# Substitutions in a minibinder against an actinomycete polyketide cyclase

A helical phenylalanine, surrounded by hydrophobic side chains from the binder, marked the site on the target, a polyketide cyclase from Actinomycetes. The binder was a 64-residue miniprotein with two helices joined by a loop. All structures and outcomes here were computed, not measured, and real binding may differ.

Target sequence: MSDQITVTRTVPASPAQLFALLSTPTRHQEIDSADMLRGVEGATEIGGVGDEFVMNMHNGDLGDYQMRNTVTSFDPDRVIGWAPSMHPIDAKKDTIGDVRAEGHTYTWHLEPEGDGTKVTQVYDWSGVQDQGFRGFFPMLTEDQLADSIEKAGRAASS

Starting binder: SIKLIDLDPNDLEDLDIFLKYMKKIAPLIFGFGPGMEPLPDLDPDDPESVKLIKKFLEQYKRNN

Folding the sequences together gives this model.
């Protein structure tokens, strides 16, 4: 059994429309239904593997924090993915203890299908080294990943 | 201090401790996944929520 969840859904948005949404971090707020995003620092357009963008986040249980996202996959209109990490890695030590929240990835694969896209999202935690953090995987479900695809499809085709 | 590995999944006070920590760590599990919702609303007074919290604590203990 792999350390990943993979879901596939077809949406009416084209690969170019979806890639434009996903590669433009300031647009991610368009599908932030939990109202957690507070802004983006650094590059506002993803241009390639190794690029970083920092999201300012808010959550009622964790408060204000930053997630650094390092691009791990980039092939225009076809593939985009990144590895989130707490920034700085020890920012919430007093709240969650000495836990290194890093090593997992999101990867979106975009394949043309008719006028739309066959989207495959891969959530992979095989790279999580911190055992305390790894003990919580999996917590995400296939339904949550599928829902994010549907939200992205709607936002990208508008 | 209480270590998560020592929590008893059959003890409601221990499940409440675990739930409080789960809520803090869950946003980091999601990290930045566009369009991701946080944990479902878990209510420690709801038996179905208690089952889910217990399941996650048992998973945590198996993984550590």
């Amino acid at each position: 059994m792999s350390d990943q969840i993979t879901v596939t859904r077809t949406v009416p948005a084209s690969p170019a429309q979806l890639f434009a949404l996903l590669s433009t971090p300031t647009r991610h707020q368009e599908i932030d239904s939990a109202d957690m995003l507070r802004g983006v620092e650094g590059a506002t357009e993803i241009g390639g593997v190794g690029d970083e963008f920092v999201m300012n986040m808010h959550n009622g249980d964790l408060g204000d924090y930053q997630m650094r996202n390092t691009v791990t996959s980039f092939d225009p209109d076809r593939v985009i993915g990144w590895a989130p990490s707490m920034h700085p890695i020890d920012a919430k030590k007093d709240t969650i203890g000495d836990v290194r929240a890093e090593g997992h990835t999101y990867t979106w694969h975009l394949e043309p299908e008719g006028d739309g896209t066959k989207v495959t999202q891969v959530y992979d935690w095989s790279g999580v080294q911190d055992q305390g953090f790894r003990g919580f995987f999996p917590m995400l479900t296939e339904d949550q990943l599928a829902d994010s695809i549907e939200k992205a499809g709607r936002a990208a085709s508008s | 201090s209480i270590k998560l590995i020592d929590l008893d999944p059959n003890d409601l006070e221990d499940l409440d401790i675990f739930l409080k920590y789960m809520k803090k760590i869950a946003p980091l599990i999601f990290g930045f996944g566009p369009g991701m919702e946080p944990l479902p609303d878990l209510d420690p007074d709801d038996p179905e929520s208690v089952k889910l919290i217990k399941k996650f604590l048992e998973q945590y203990k198996r993984n550590n």

Each mutant was made from the running best, initially the starting binder, and its substitutions were discarded unless stated otherwise.

## 1. Position 24

With threonine in place of Lys24, the mutant lost to the running best on predicted affinity. The lysine, in the first helix, had rested against target Asp61 and Thr95. Threonine reached only Thr95, suggesting that it was too short.

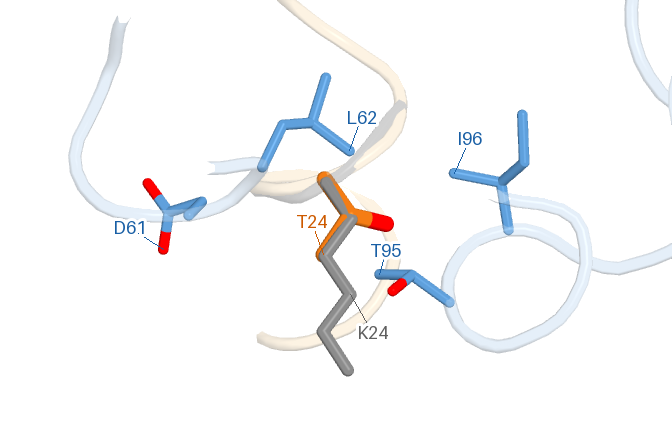
Threonine (orange) in place of Lys24 (gray), with target Asp61, Thr95 and Ile96 (blue). The close-ups each come from a single predicted structure, whose polar contacts are dashed; the text goes by what most predictions agree on, which may be fewer bonds.

## 2. Positions 21, 26 and 59

The mutant with phenylalanine in place of Tyr21, glutamate in place of Ala26 and valine in place of Gln59 looked like a far worse binder in the prediction. Position 21 kept its packing but lost a hydrogen bond to the backbone of target Ile96, and valine gave up those to target Phe137 and Pro138. The glutamate only grazed the target. The lost bonds probably mattered, although no substitution was isolated.

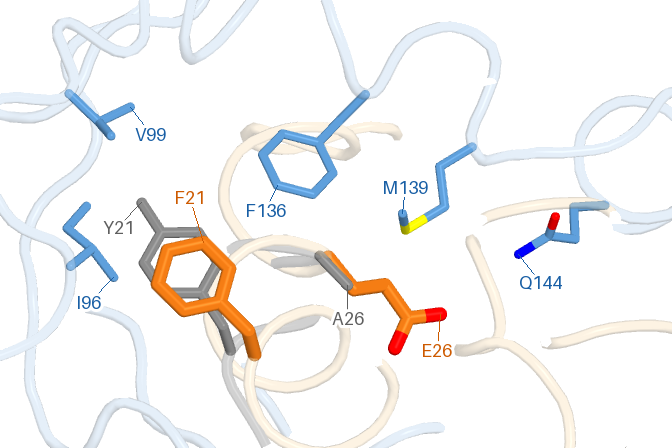
Phenylalanine in place of Tyr21 and glutamate in place of Ala26, with target Ile96, Phe136 and Gln144.

## 3. Positions 29, 34 and 59

The effect of leucine in place of Ile29, valine in place of Pro34 and leucine in place of Gln59 was to reduce predicted binding. Leu29 kept the same hydrophobic partners. The likelier costs were the loop proline's packing against target His28, Ile31 and Trp82 and the glutamine's hydrogen bonds.

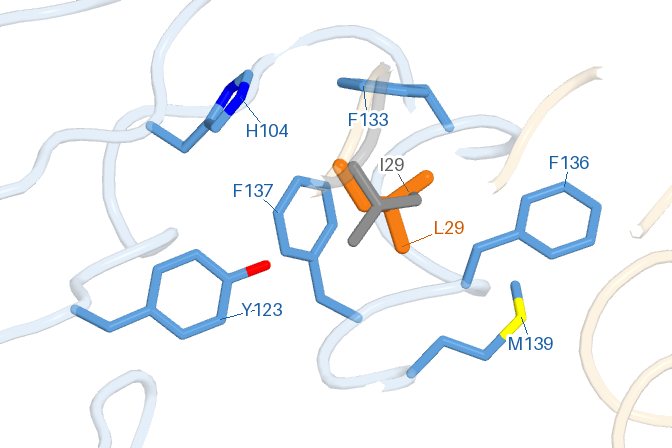
Leucine in place of Ile29, with target Phe133, Phe136, Phe137 and Met139.

## 4. Positions 34 and 60

With tyrosine in place of Pro34 and serine in place of Tyr60, the modelled interface became weaker. Tyr34 retained the proline's partners and added a hydrogen bond to target His28. The small serine, however, gave up second-helix packing against target Gly135 and Phe136, which may have outweighed that gain.

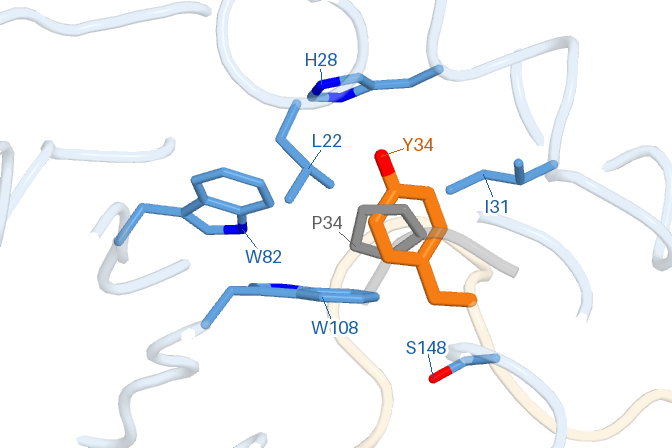
Tyrosine in place of Pro34, with target His28, Ile31 and Trp82.

## 5. Positions 28 and 39

Isoleucine in place of Leu28 with methionine in place of Leu39 was a predicted regression from the running best. Position 28 gained target Ile96 but lost Tyr65, Ala101 and its backbone hydrogen bond to His104. Position 39 still lay against target Met139. Either substitution could have been responsible.

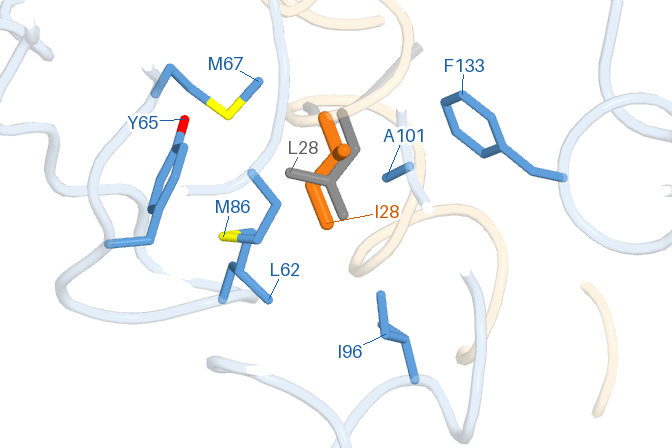
Isoleucine in place of Leu28, with target Tyr65, Ile96 and Ala101.

## 6. Positions 18 and 28

With methionine in place of Phe18 and histidine in place of Leu28, the mutant lost heavily on predicted affinity. It could not be placed reliably, so its contacts were unknown. Phe18 had touched target Phe136, and Leu28 had occupied a largely hydrophobic pocket that plausibly disfavored a polar ring.

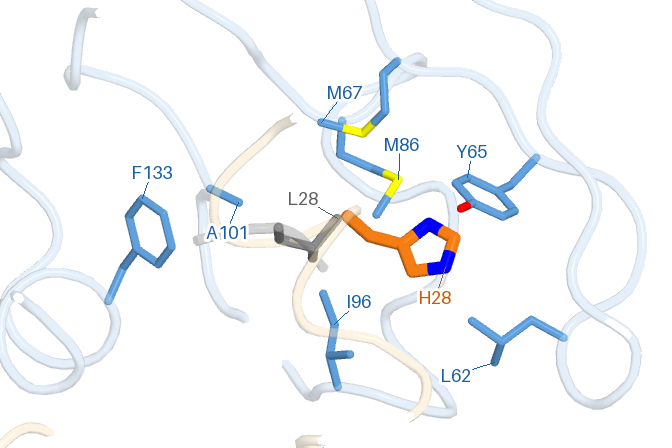
Histidine in place of Leu28, with target Leu62, Met67, Met86 and Phe133.

## 7. Position 24

The mutant with tryptophan in place of Lys24 looked like a better binder in the prediction and became the running best. The indole kept contact with target Asp61 and Thr95 and added Ile96, although binder Tyr21 lost its contacts. Together with the threonine result, this suggested that reach and packing surface mattered more here than positive charge.

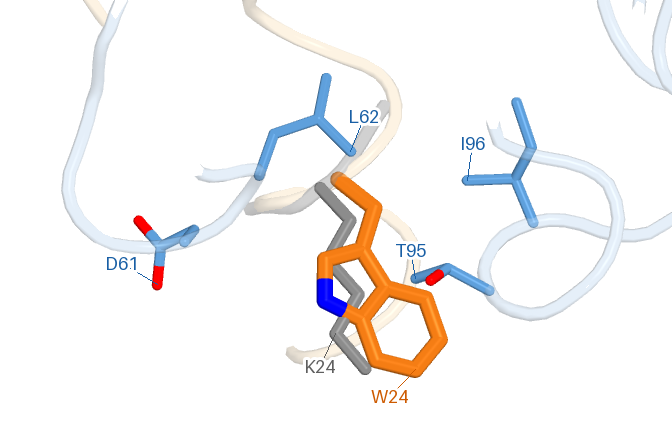
Tryptophan in place of Lys24, with target Asp61, Thr95 and Ile96.

## 8. Positions 36 and 64

The effect of glutamate in place of Met36 and leucine in place of Asn64 was to reduce predicted binding. The loop methionine had nestled against target Tyr106, Leu140, Gln144 and Leu145. Glutamate lost that packing and sat near target Asp147, where repulsion was likely. The terminal leucine gained a contact with target Gln131, apparently without compensating.

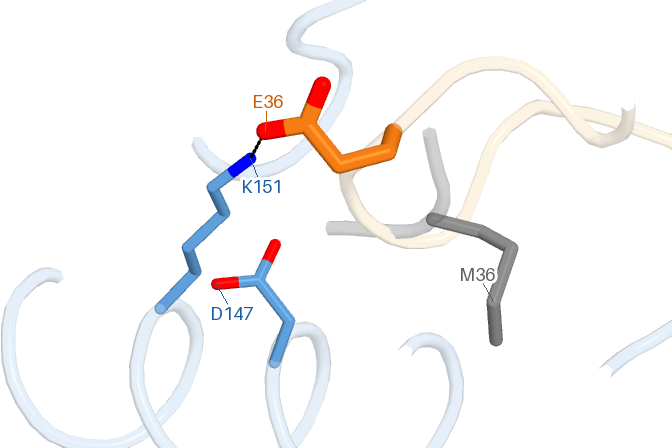
Glutamate in place of Met36, with target Asp147 and Lys151 and the earlier binder laid onto the new pose.

## 9. Positions 28 and 32

With isoleucine in place of Leu28 and aspartate in place of Phe32, the modelled interface became stronger, and both substitutions were carried forward. In the loop, aspartate kept the phenylalanine's contacts with target His28, Leu37 and Met55, adding a hydrogen bond to His28 and a backbone bond to Trp82. Ile28 again lost target Tyr65 and Ala101 but this time kept its bond to His104. The new polar contacts offered a plausible explanation, though neither substitution was tested alone.

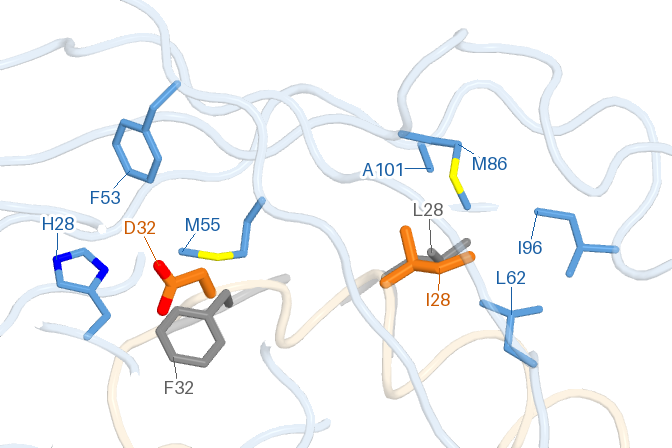
Isoleucine in place of Leu28 and aspartate in place of Phe32, with target His28, Met55, Leu62 and Met86.

## 10. Positions 5, 54 and 64

Combining alanine in place of Ile5, arginine in place of Lys54 and glutamine in place of Asn64 gave a predicted improvement on the running best, and all three were kept. Positions 5 and 54 had no consistent contact with the target before or after. Glutamine, one methylene longer than asparagine, formed a hydrogen bond to the backbone of target Gln131, a possible but unproven source of the gain.

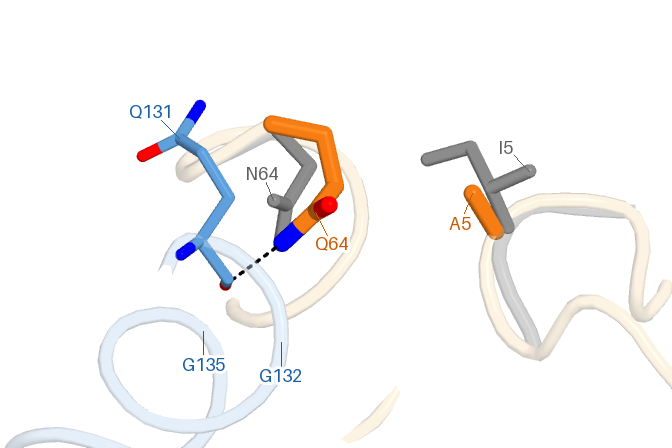
Glutamine in place of Asn64 and alanine in place of Ile5, with target Gln131, Gly132 and Gly135.

## 11. Positions 18 and 25

With tryptophan in place of Phe18 and arginine in place of Ile25, the mutant lost by a wide margin on predicted affinity. No dependable binding arrangement emerged. Ile25 had sat among target Ile96, Phe133 and Phe136, where burying a charge would probably be costly. The larger ring at position 18 may also have interfered.

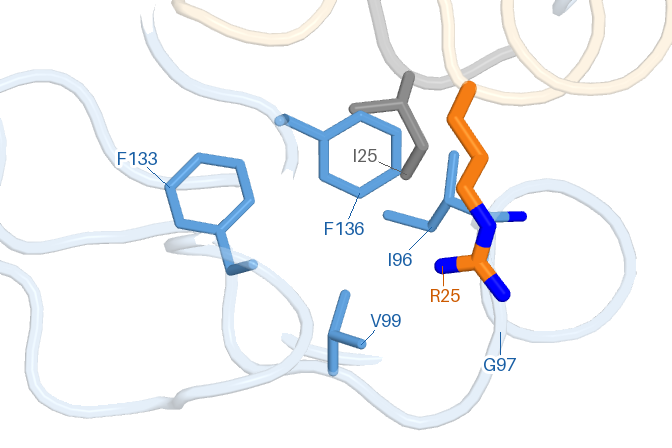
Arginine in place of Ile25, with target Ile96, Phe133 and Phe136.

## 12. Positions 33 and 35

The mutant with phenylalanine in place of Gly33 and alanine in place of Gly35 looked like a worse binder in the prediction. Both side chains added packing around target Ile31, but binder Ile28 and Ile29 lost backbone hydrogen bonds to target His104 and Tyr123, respectively. Glycine tolerates unusual backbone angles, so its replacement may have strained the loop.

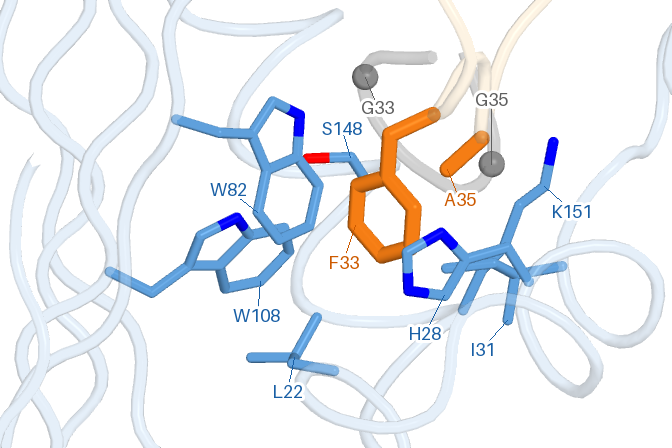
Phenylalanine in place of Gly33 and alanine in place of Gly35, with target Ile31, Trp108 and Lys151.

## 13. Positions 29, 37 and 63

The effect of valine in place of Ile29, glutamine in place of Glu37 and isoleucine in place of Asn63 was to reduce predicted binding sharply. The shorter valine no longer reached target Phe136. Neutral Gln37 lost the salt bridge to target Lys151 and the hydrogen bond to Ser33, while Ile63 lost the bonds to the backbone of target Gly135 and Phe137. Each loss could have contributed.

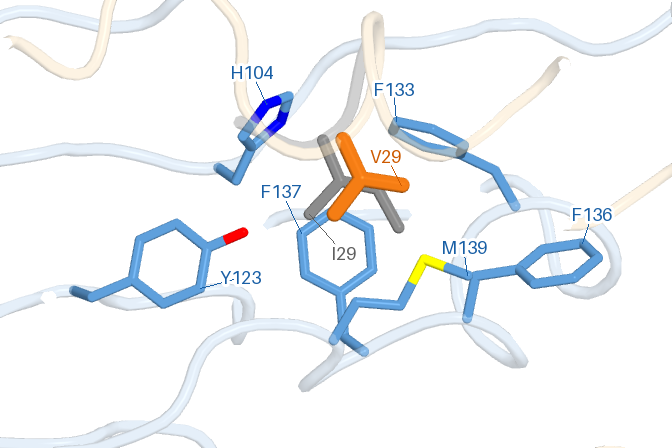
Valine in place of Ile29, with target Phe133, Phe136, Phe137 and Met139.

## 14. Positions 34, 59 and 64

With alanine in place of Pro34, leucine in place of Gln59 and lysine in place of Gln64, the modelled interface became much weaker. Alanine kept only target Trp82 among the proline's partners. Both glutamines' bonds to the target backbone disappeared, and binder Phe56 left target Met139, suggesting that the loop and second helix had loosened together.

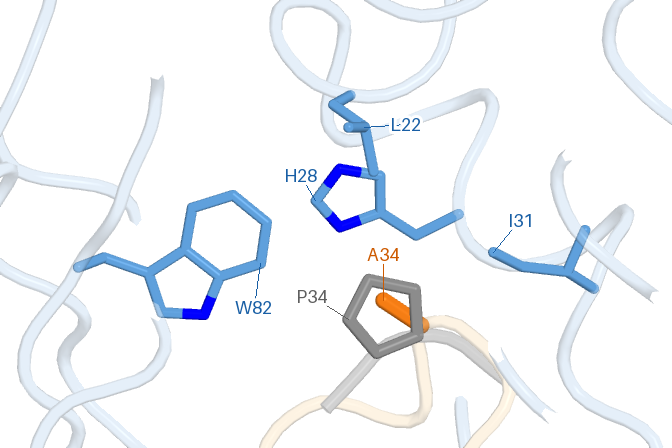
Alanine in place of Pro34, with target His28, Ile31 and Trp82.

## 15. Positions 28, 30 and 32

Combining leucine in place of Ile28, serine in place of Phe30 and tyrosine in place of Asp32 gave a large predicted regression. Leu28 regained its earlier partners, but position 30 lost packing against target Met139 and a backbone bond to Tyr106. Tyr32 lost the bond to target His28 and lay against Met57 and Pro84 instead. The latter two substitutions seemed the likelier causes.

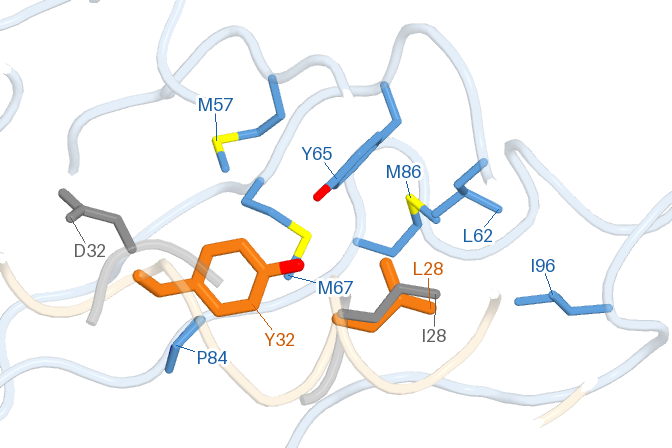
Tyrosine in place of Asp32 and leucine in place of Ile28, with target Met57, Tyr65 and Pro84.

## 16. Position 32

With histidine in place of Asp32, the mutant lost to the running best on predicted affinity. Histidine kept the hydrogen bond to target His28 and packed more widely, so that bond alone could not explain the preference for aspartate. Binder Ile28 and Pro34 lost backbone bonds to target His104 and Ser148, suggesting that the larger side chain displaced its neighbors.

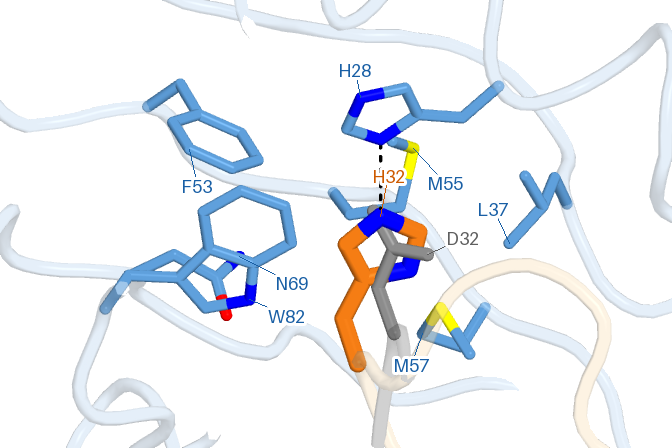
Histidine in place of Asp32, with target His28, Phe53, Asn69 and Trp82.

## The final design and the target's preferences

Mutant 10 was the overall best, with far better predicted binding than the starting binder. It carried Ala5, Trp24, Ile28, Asp32, Arg54 and Gln64.

Final binder: SIKLADLDPNDLEDLDIFLKYMKWIAPIIFGDGPGMEPLPDLDPDDPESVKLIRKFLEQYKRNQ

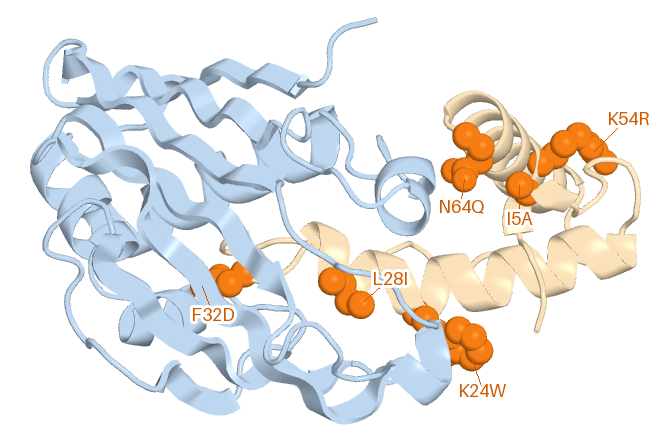
The final complex, with the target pale blue, the binder pale orange and the substituted side chains as orange spheres.

In the binder's first helix, the predictions favored a hydrophobic face: tryptophan at 24 against target Asp61, Thr95 and Ile96, branched aliphatic residues at 25, 28 and 29 around target Phe133, and phenylalanine at 18 and 30. In the loop, they favored compact aspartate at 32 beside target His28, glycines flanking Pro34, methionine at 36, and glutamate at 37 paired with target Lys151. Toward the C terminus, they favored Tyr60 against target Phe136 and amide side chains at 59, 63 and 64 that bonded to the target backbone.

The predictions disfavored a short side chain at 24, rings at 32, polar or charged residues at 25, 28, 30 and 36, and aliphatic replacements for the amides at 59 and 63. Most of these preferences were inferred from combined substitutions, as only positions 24 and 32 were varied alone.